The target is a bacterial 2'-5' RNA ligase.

Target sequence: MNDFSSYFIGIPLPQKYQQDFEDLQTDVFKISPLCKTTHPKSPHITVYYLDKQSQSNLVEIIKEVKKHVSVLKETKLKVGGFGYFGEDKPRILFLDVQYPSKLKEFNEVISKSLSTYSAYDNNLPFHPHVTVAWVGDPDAQVAFNACKAELTPCLKKVNWTFEITEVVLYGVDTSQKPEYHEKLITIAVR

Starting minibinder sequence: YEEFKKLFKKRYYEFMGERANEEKFQALLKFFKVLYDKWKKEGLSNEEIVDKLIKVIERELFGPYQ

All structures and outcomes here are computed rather than measured, with each effect judged by comparing predicted interfaces.

What happens when the starting binder takes three edits in its second helix: lysine 24 to phenylalanine, alanine 27 to tyrosine and lysine 30 to arginine?

Predicted affinity is higher, and this variant becomes the reference, the design on which further edits are made. Lys24 has no steady partner, whereas Phe24 lies against the target's Phe29 and Pro33. Tyr27 keeps alanine's contact with target Pro33 and also reaches Phe29 and Lys30, while Arg30 preserves the salt bridge to target Glu150. Binder Ile57 loses contact with target Leu34. The rings plausibly bury more nonpolar surface, though this variant cannot apportion the credit.

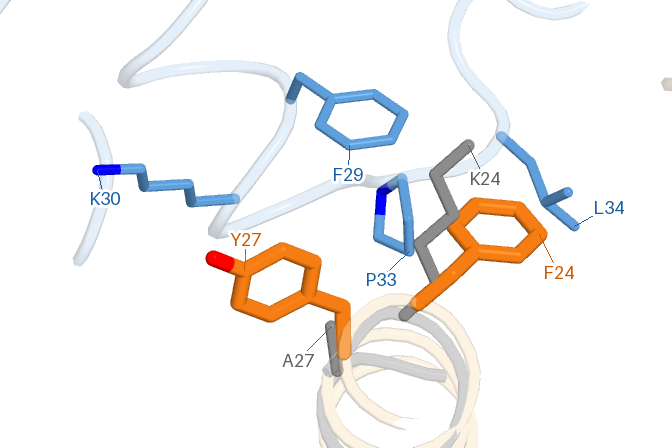
Alanine 27 to tyrosine and lysine 24 to phenylalanine, with old side chains gray, new ones orange, and target Phe29, Lys30, Pro33 and Leu34 blue. Only one of the repeated predictions is pictured each time, with dashes for its possible hydrogen bonds; the text goes by what most predictions agree on, which may be fewer bonds.

What about phenylalanine 24 to lysine, valine 34 to proline and glutamine 66 to arginine?

Predicted affinity is far lower, and the binder cannot be placed reliably. In the reference, Phe24 meets target Phe29 and Pro33, Val34 meets target Ala143 and Ala146, and the terminal Gln66 has a backbone hydrogen bond with target Arg91. Proline may distort the second helix, but any of the edits could contribute.

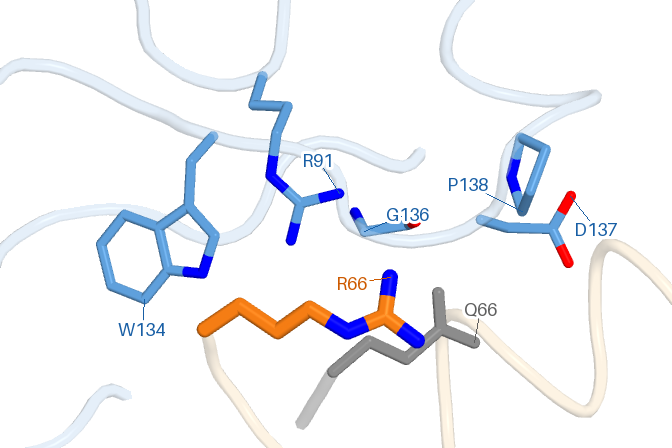
Glutamine 66 to arginine, overlaid on the earlier pose, with target Arg91, Trp134 and Asp137.

How does the third helix respond to arginine 59 to tyrosine with glutamate 60 to asparagine?

The pair gives far lower predicted affinity and no trustworthy binding geometry. Arg59 normally forms a salt bridge with target Asp137. Glu60 forms another with target Lys36 and hydrogen bonds to the backbone of Gly136 and Asp137. Both charged side chains go at once, so this variant alone cannot separate their roles.

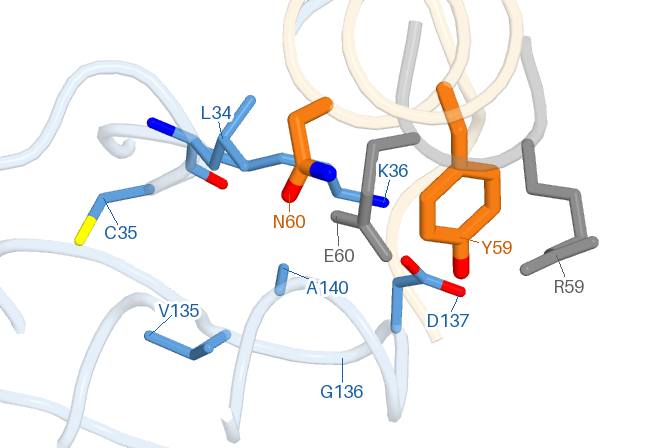
Glutamate 60 to asparagine and arginine 59 to tyrosine, with target Lys36, Gly136 and Asp137.

What does arginine 59 to lysine do?

Predicted affinity is about the same, so the reference keeps arginine. Lysine makes the same salt bridge to target Asp137, which suggests that either long, positive side chain can serve. Binder Val56 loses contact with target Asp139 at no apparent cost.

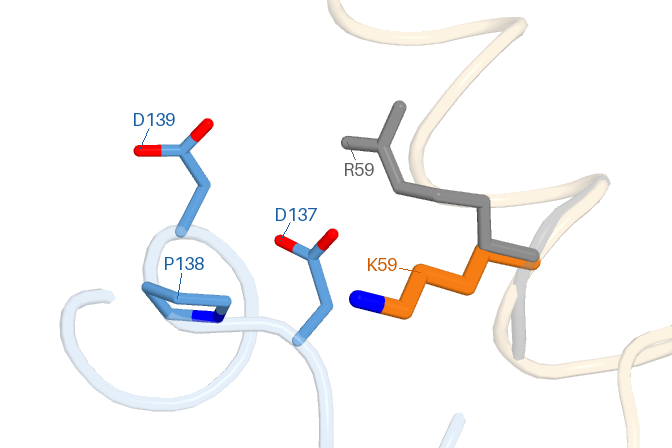
Arginine 59 to lysine, with target Asp137, Pro138 and Asp139.

And arginine 59 to tyrosine by itself?

Predicted affinity is higher, and the edit is carried forward. Tyr59 gives up the salt bridge and rests against the target loop at Gly136 and Asp137. Binder Glu60 no longer holds its negative charge close to that of Asp137, although it loses some packing against Gly136, as binder Val56 does against target Asp139. Covering the loop and easing repulsion may outweigh these losses. The result also points to Asn60 as the problem in the earlier pair.

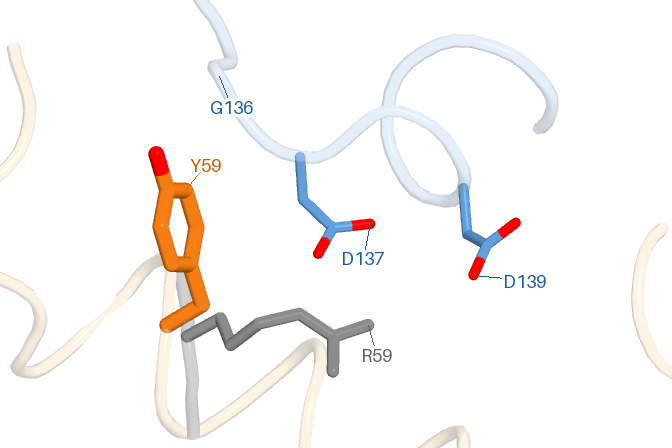
Arginine 59 to tyrosine, with target Gly136, Asp137 and Asp139.

What comes of phenylalanine 24 to leucine, tyrosine 59 to serine and glycine 63 to alanine?

This variant has far lower predicted affinity. Leu24 reaches target Phe29 but not Pro33. Ser59 hydrogen bonds to target Asp137 but leaves Gly136, and the charge of binder Glu60 again sits near Asp137. In the binder's tail, Ala63 lacks glycine's backbone hydrogen bond to target Lys177. Several losses may be adding up.

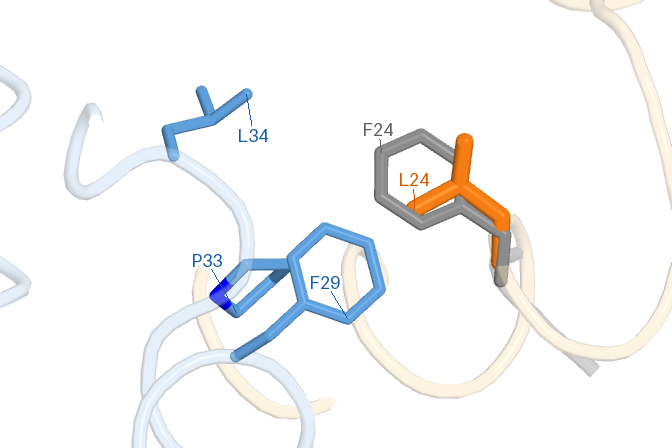
Phenylalanine 24 to leucine, with target Phe29, Pro33 and Leu34.

How does glutamate 60 to isoleucine fare?

Predicted affinity is far lower, and the binder's position becomes uncertain. Isoleucine might suit glutamate's nonpolar neighbours, target Leu34, Val135 and Ala140, but its side chain can neither pair with Lys36 nor accept hydrogen bonds from the backbone of Gly136 and Asp137. Those polar links appear to anchor the third helix.

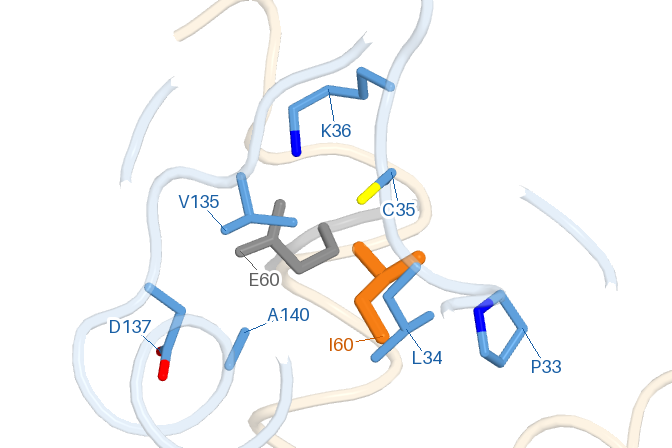
Glutamate 60 to isoleucine, overlaid on the earlier pose, with target Leu34, Lys36, Val135 and Asp137.

What is the effect of leucine 35 to phenylalanine with leucine 61 to tyrosine?

The result is far lower predicted affinity, with no dependable model of the complex. In the reference, Leu35 on the second helix fits against target Asp139, Val142 and Ala143, and Leu61 on the third meets target Leu34. The rings may be too bulky at one or both sites.

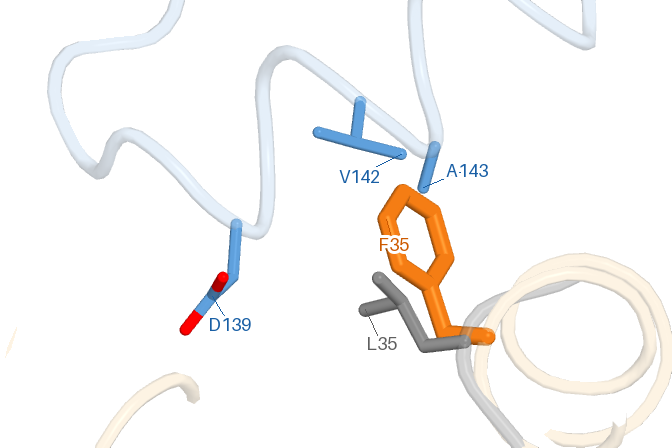
Leucine 35 to phenylalanine, overlaid on the earlier pose, with target Asp139, Val142 and Ala143.

What about tyrosine 27 to lysine with lysine 52 to histidine?

Predicted affinity is lower, so the reference stands. Lys27 retains contact with target Pro33 but loses Phe29 and Lys30. On the third helix, Lys52 only grazes target Asp139, and His52 has no steady partner. The contacts make position 27 the likelier cause, without establishing it.

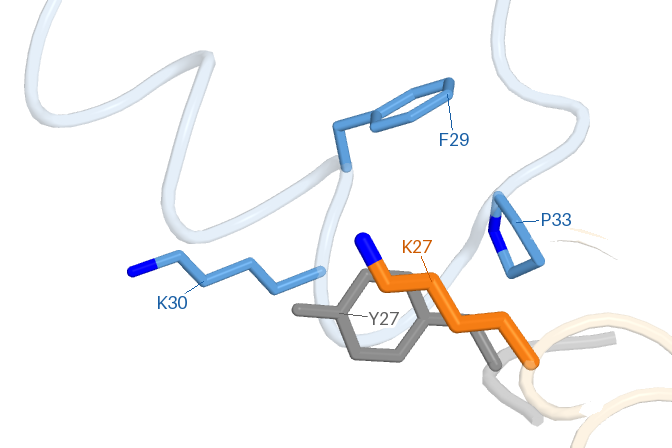
Tyrosine 27 to lysine, with target Phe29, Lys30 and Pro33.

What happens with leucine 61 to phenylalanine?

This single edit leaves predicted affinity far lower. Leu61 sits against target Leu34, whereas the larger Phe61 only brushes Leu34 and Lys177. Both side chains are hydrophobic, so shape probably matters: a flat, rigid ring may not settle where a branched chain does. That would also fit the earlier variant carrying Tyr61.

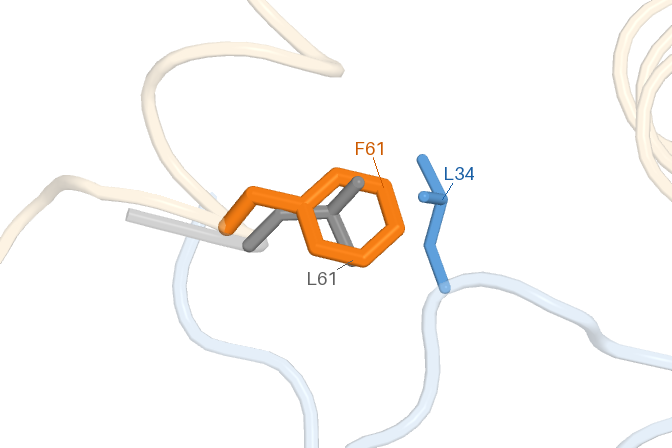
Leucine 61 to phenylalanine, with target Leu34.

How does the binder's tail take tyrosine 65 to asparagine and glutamine 66 to asparagine?

Predicted affinity is higher, and both edits join the reference. Beforehand, Tyr65 has only glancing contact with target Trp134, and Gln66 with target Glu179. Afterwards, Asn65 skims target Thr174 and Glu179, and Asn66 forms a backbone hydrogen bond with Trp134. That bond may steady the tail, though neither edit is tested alone.

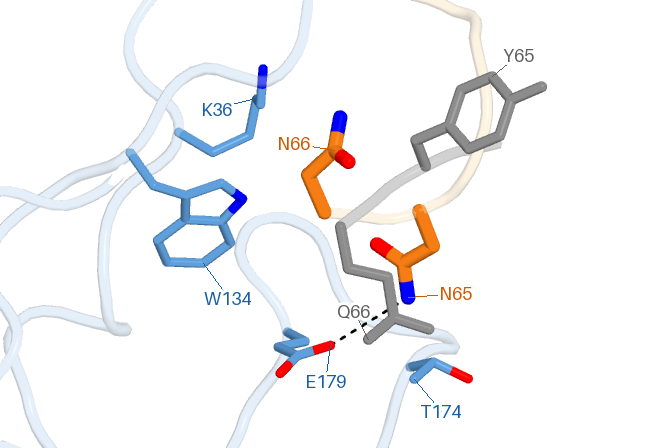
Tyrosine 65 to asparagine and glutamine 66 to asparagine, with target Trp134, Thr174 and Glu179.

What follows from phenylalanine 31 to histidine with glutamate 60 to glutamine?

Predicted affinity is far lower, and no reliable arrangement emerges. Phe31, on the second helix, occupies a pocket formed by target Ser32, Pro33, Leu34, Ala143, Phe144 and Cys147. Histidine is smaller and more polar, while glutamine lacks the charge that pairs Glu60 with target Lys36. Either change could be responsible.

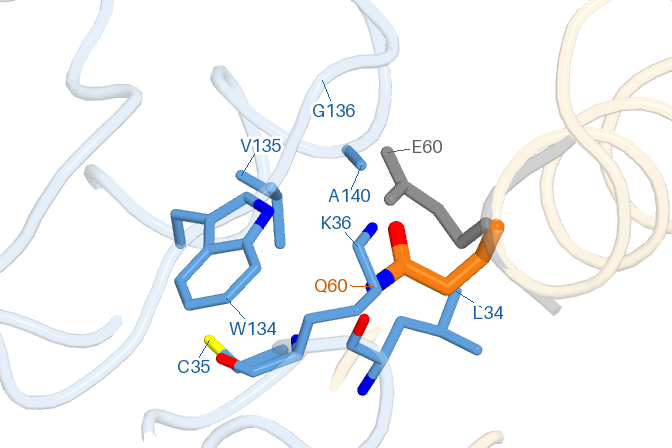
Glutamate 60 to glutamine, overlaid on the earlier pose, with target Leu34, Lys36 and Gly136.

Where does tyrosine 59 to glutamine lead?

It leads to lower predicted affinity, so tyrosine stays. Gln59 touches target Asp137 but not Gly136. Binder Glu60 trades contact with target Val135 for Gly136, and its charge again approaches Asp137. A regained backbone hydrogen bond between binder Gly63 and target Lys177 evidently does not compensate. Tyrosine may help both by covering the loop and by positioning its neighbour.

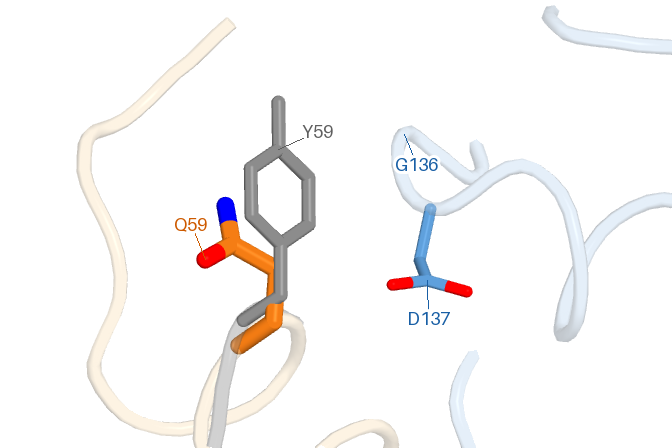
Tyrosine 59 to glutamine, with target Gly136 and Asp137.

What does phenylalanine 31 to proline do?

Predicted affinity is far lower. Of the whole target pocket, Pro31 reaches only Pro33. Binder Tyr27 also loses target Phe29, Val34 loses target Ala143, and Glu60 loses its salt bridge, although binder Val56 and Pro64 gain contacts with target Leu34 and Lys36, respectively. Such widespread changes suggest that proline both vacates the pocket and disturbs the helix.

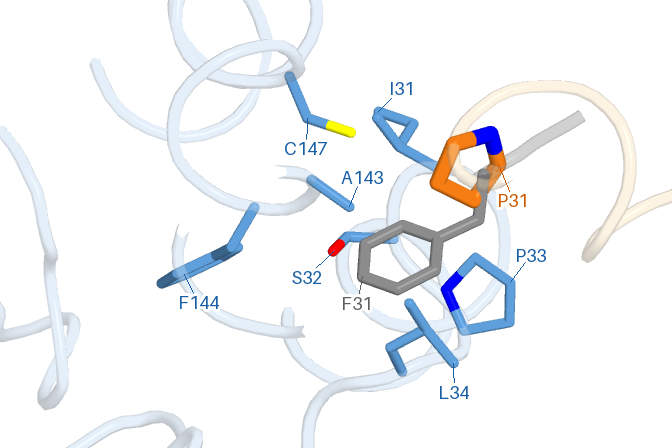
Phenylalanine 31 to proline, with target Pro33, Leu34, Ala143, Phe144 and Cys147.

And phenylalanine 31 to valine?

Here too predicted affinity is far lower, and the binder has no clear placement. Valine is nonpolar but short, and probably cannot span the pocket from target Pro33 to Phe144 and Cys147. Hydrophobic character alone seems insufficient.

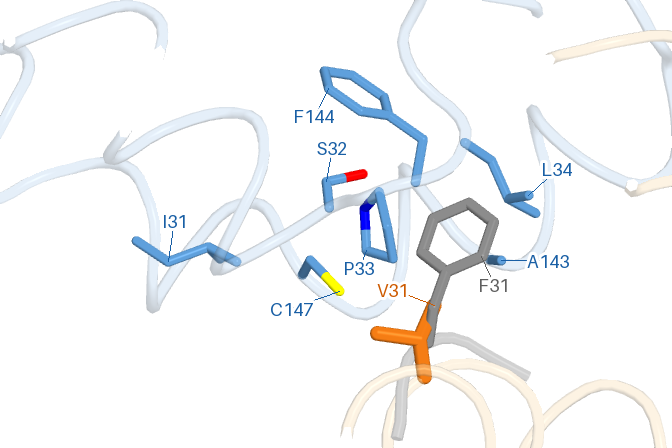
Phenylalanine 31 to valine, with target Pro33, Leu34, Ala143, Phe144 and Cys147.

How does tyrosine 27 to lysine fare on its own?

Predicted affinity is lower, and the reference is kept. Lys27 again holds target Pro33 while losing Phe29 and Lys30, now without an accompanying edit at position 52. The broad tyrosine ring seems to cover this patch better than a slender, charged chain.

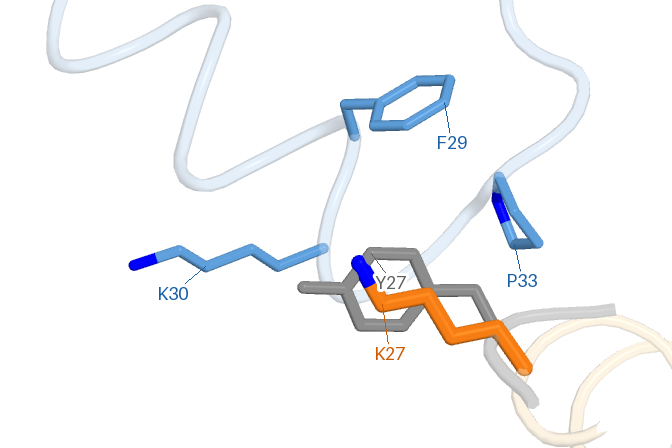
Tyrosine 27 to lysine as a single edit, with target Phe29, Lys30 and Pro33.

Which design is best overall?

It combines lysine 24 to phenylalanine, alanine 27 to tyrosine, lysine 30 to arginine, arginine 59 to tyrosine, tyrosine 65 to asparagine and glutamine 66 to asparagine. Its predicted affinity is far higher than that of the starting binder, and its interface is modelled with confidence.

Final sequence: YEEFKKLFKKRYYEFMGERANEEFFQYLLRFFKVLYDKWKKEGLSNEEIVDKLIKVIEYELFGPNN

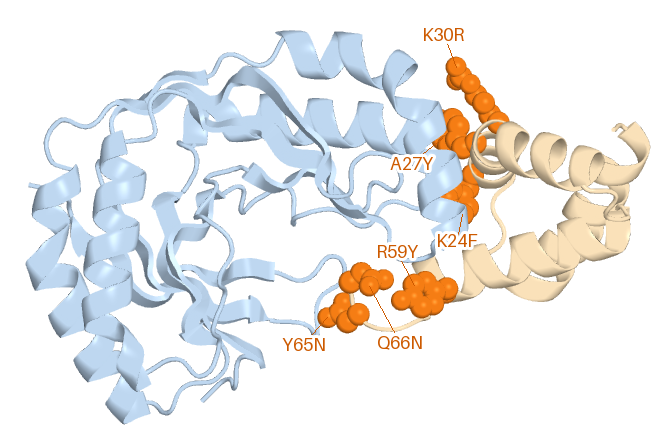
The whole final complex, with the target pale blue, the binder pale orange and side chains that differ from the start as orange spheres.

What does this target want from a binder?

The predictions favor two anchors on the binder: Phe31, filling the largely nonpolar pocket between target Pro33, Leu34 and the helix bearing Phe144, and Glu60, pairing with target Lys36 and the backbone of Gly136 and Asp137. Around them, they favor tyrosine at 27 against target Phe29, Lys30 and Pro33, tyrosine at 59 over target Gly136 and Asp137, and leucine at 61 against target Leu34. The binder's Phe24, Arg30, Val34, Leu35, Asn65 and Asn66 also belong to the favored design, but are only tested in combinations.

The predictions argue against a smaller side chain at 31, an uncharged one at 60, an aromatic ring at 61, lysine at 27 and glutamine at 59. Both variants with proline in the second helix also have far lower predicted affinity, so it is best avoided there.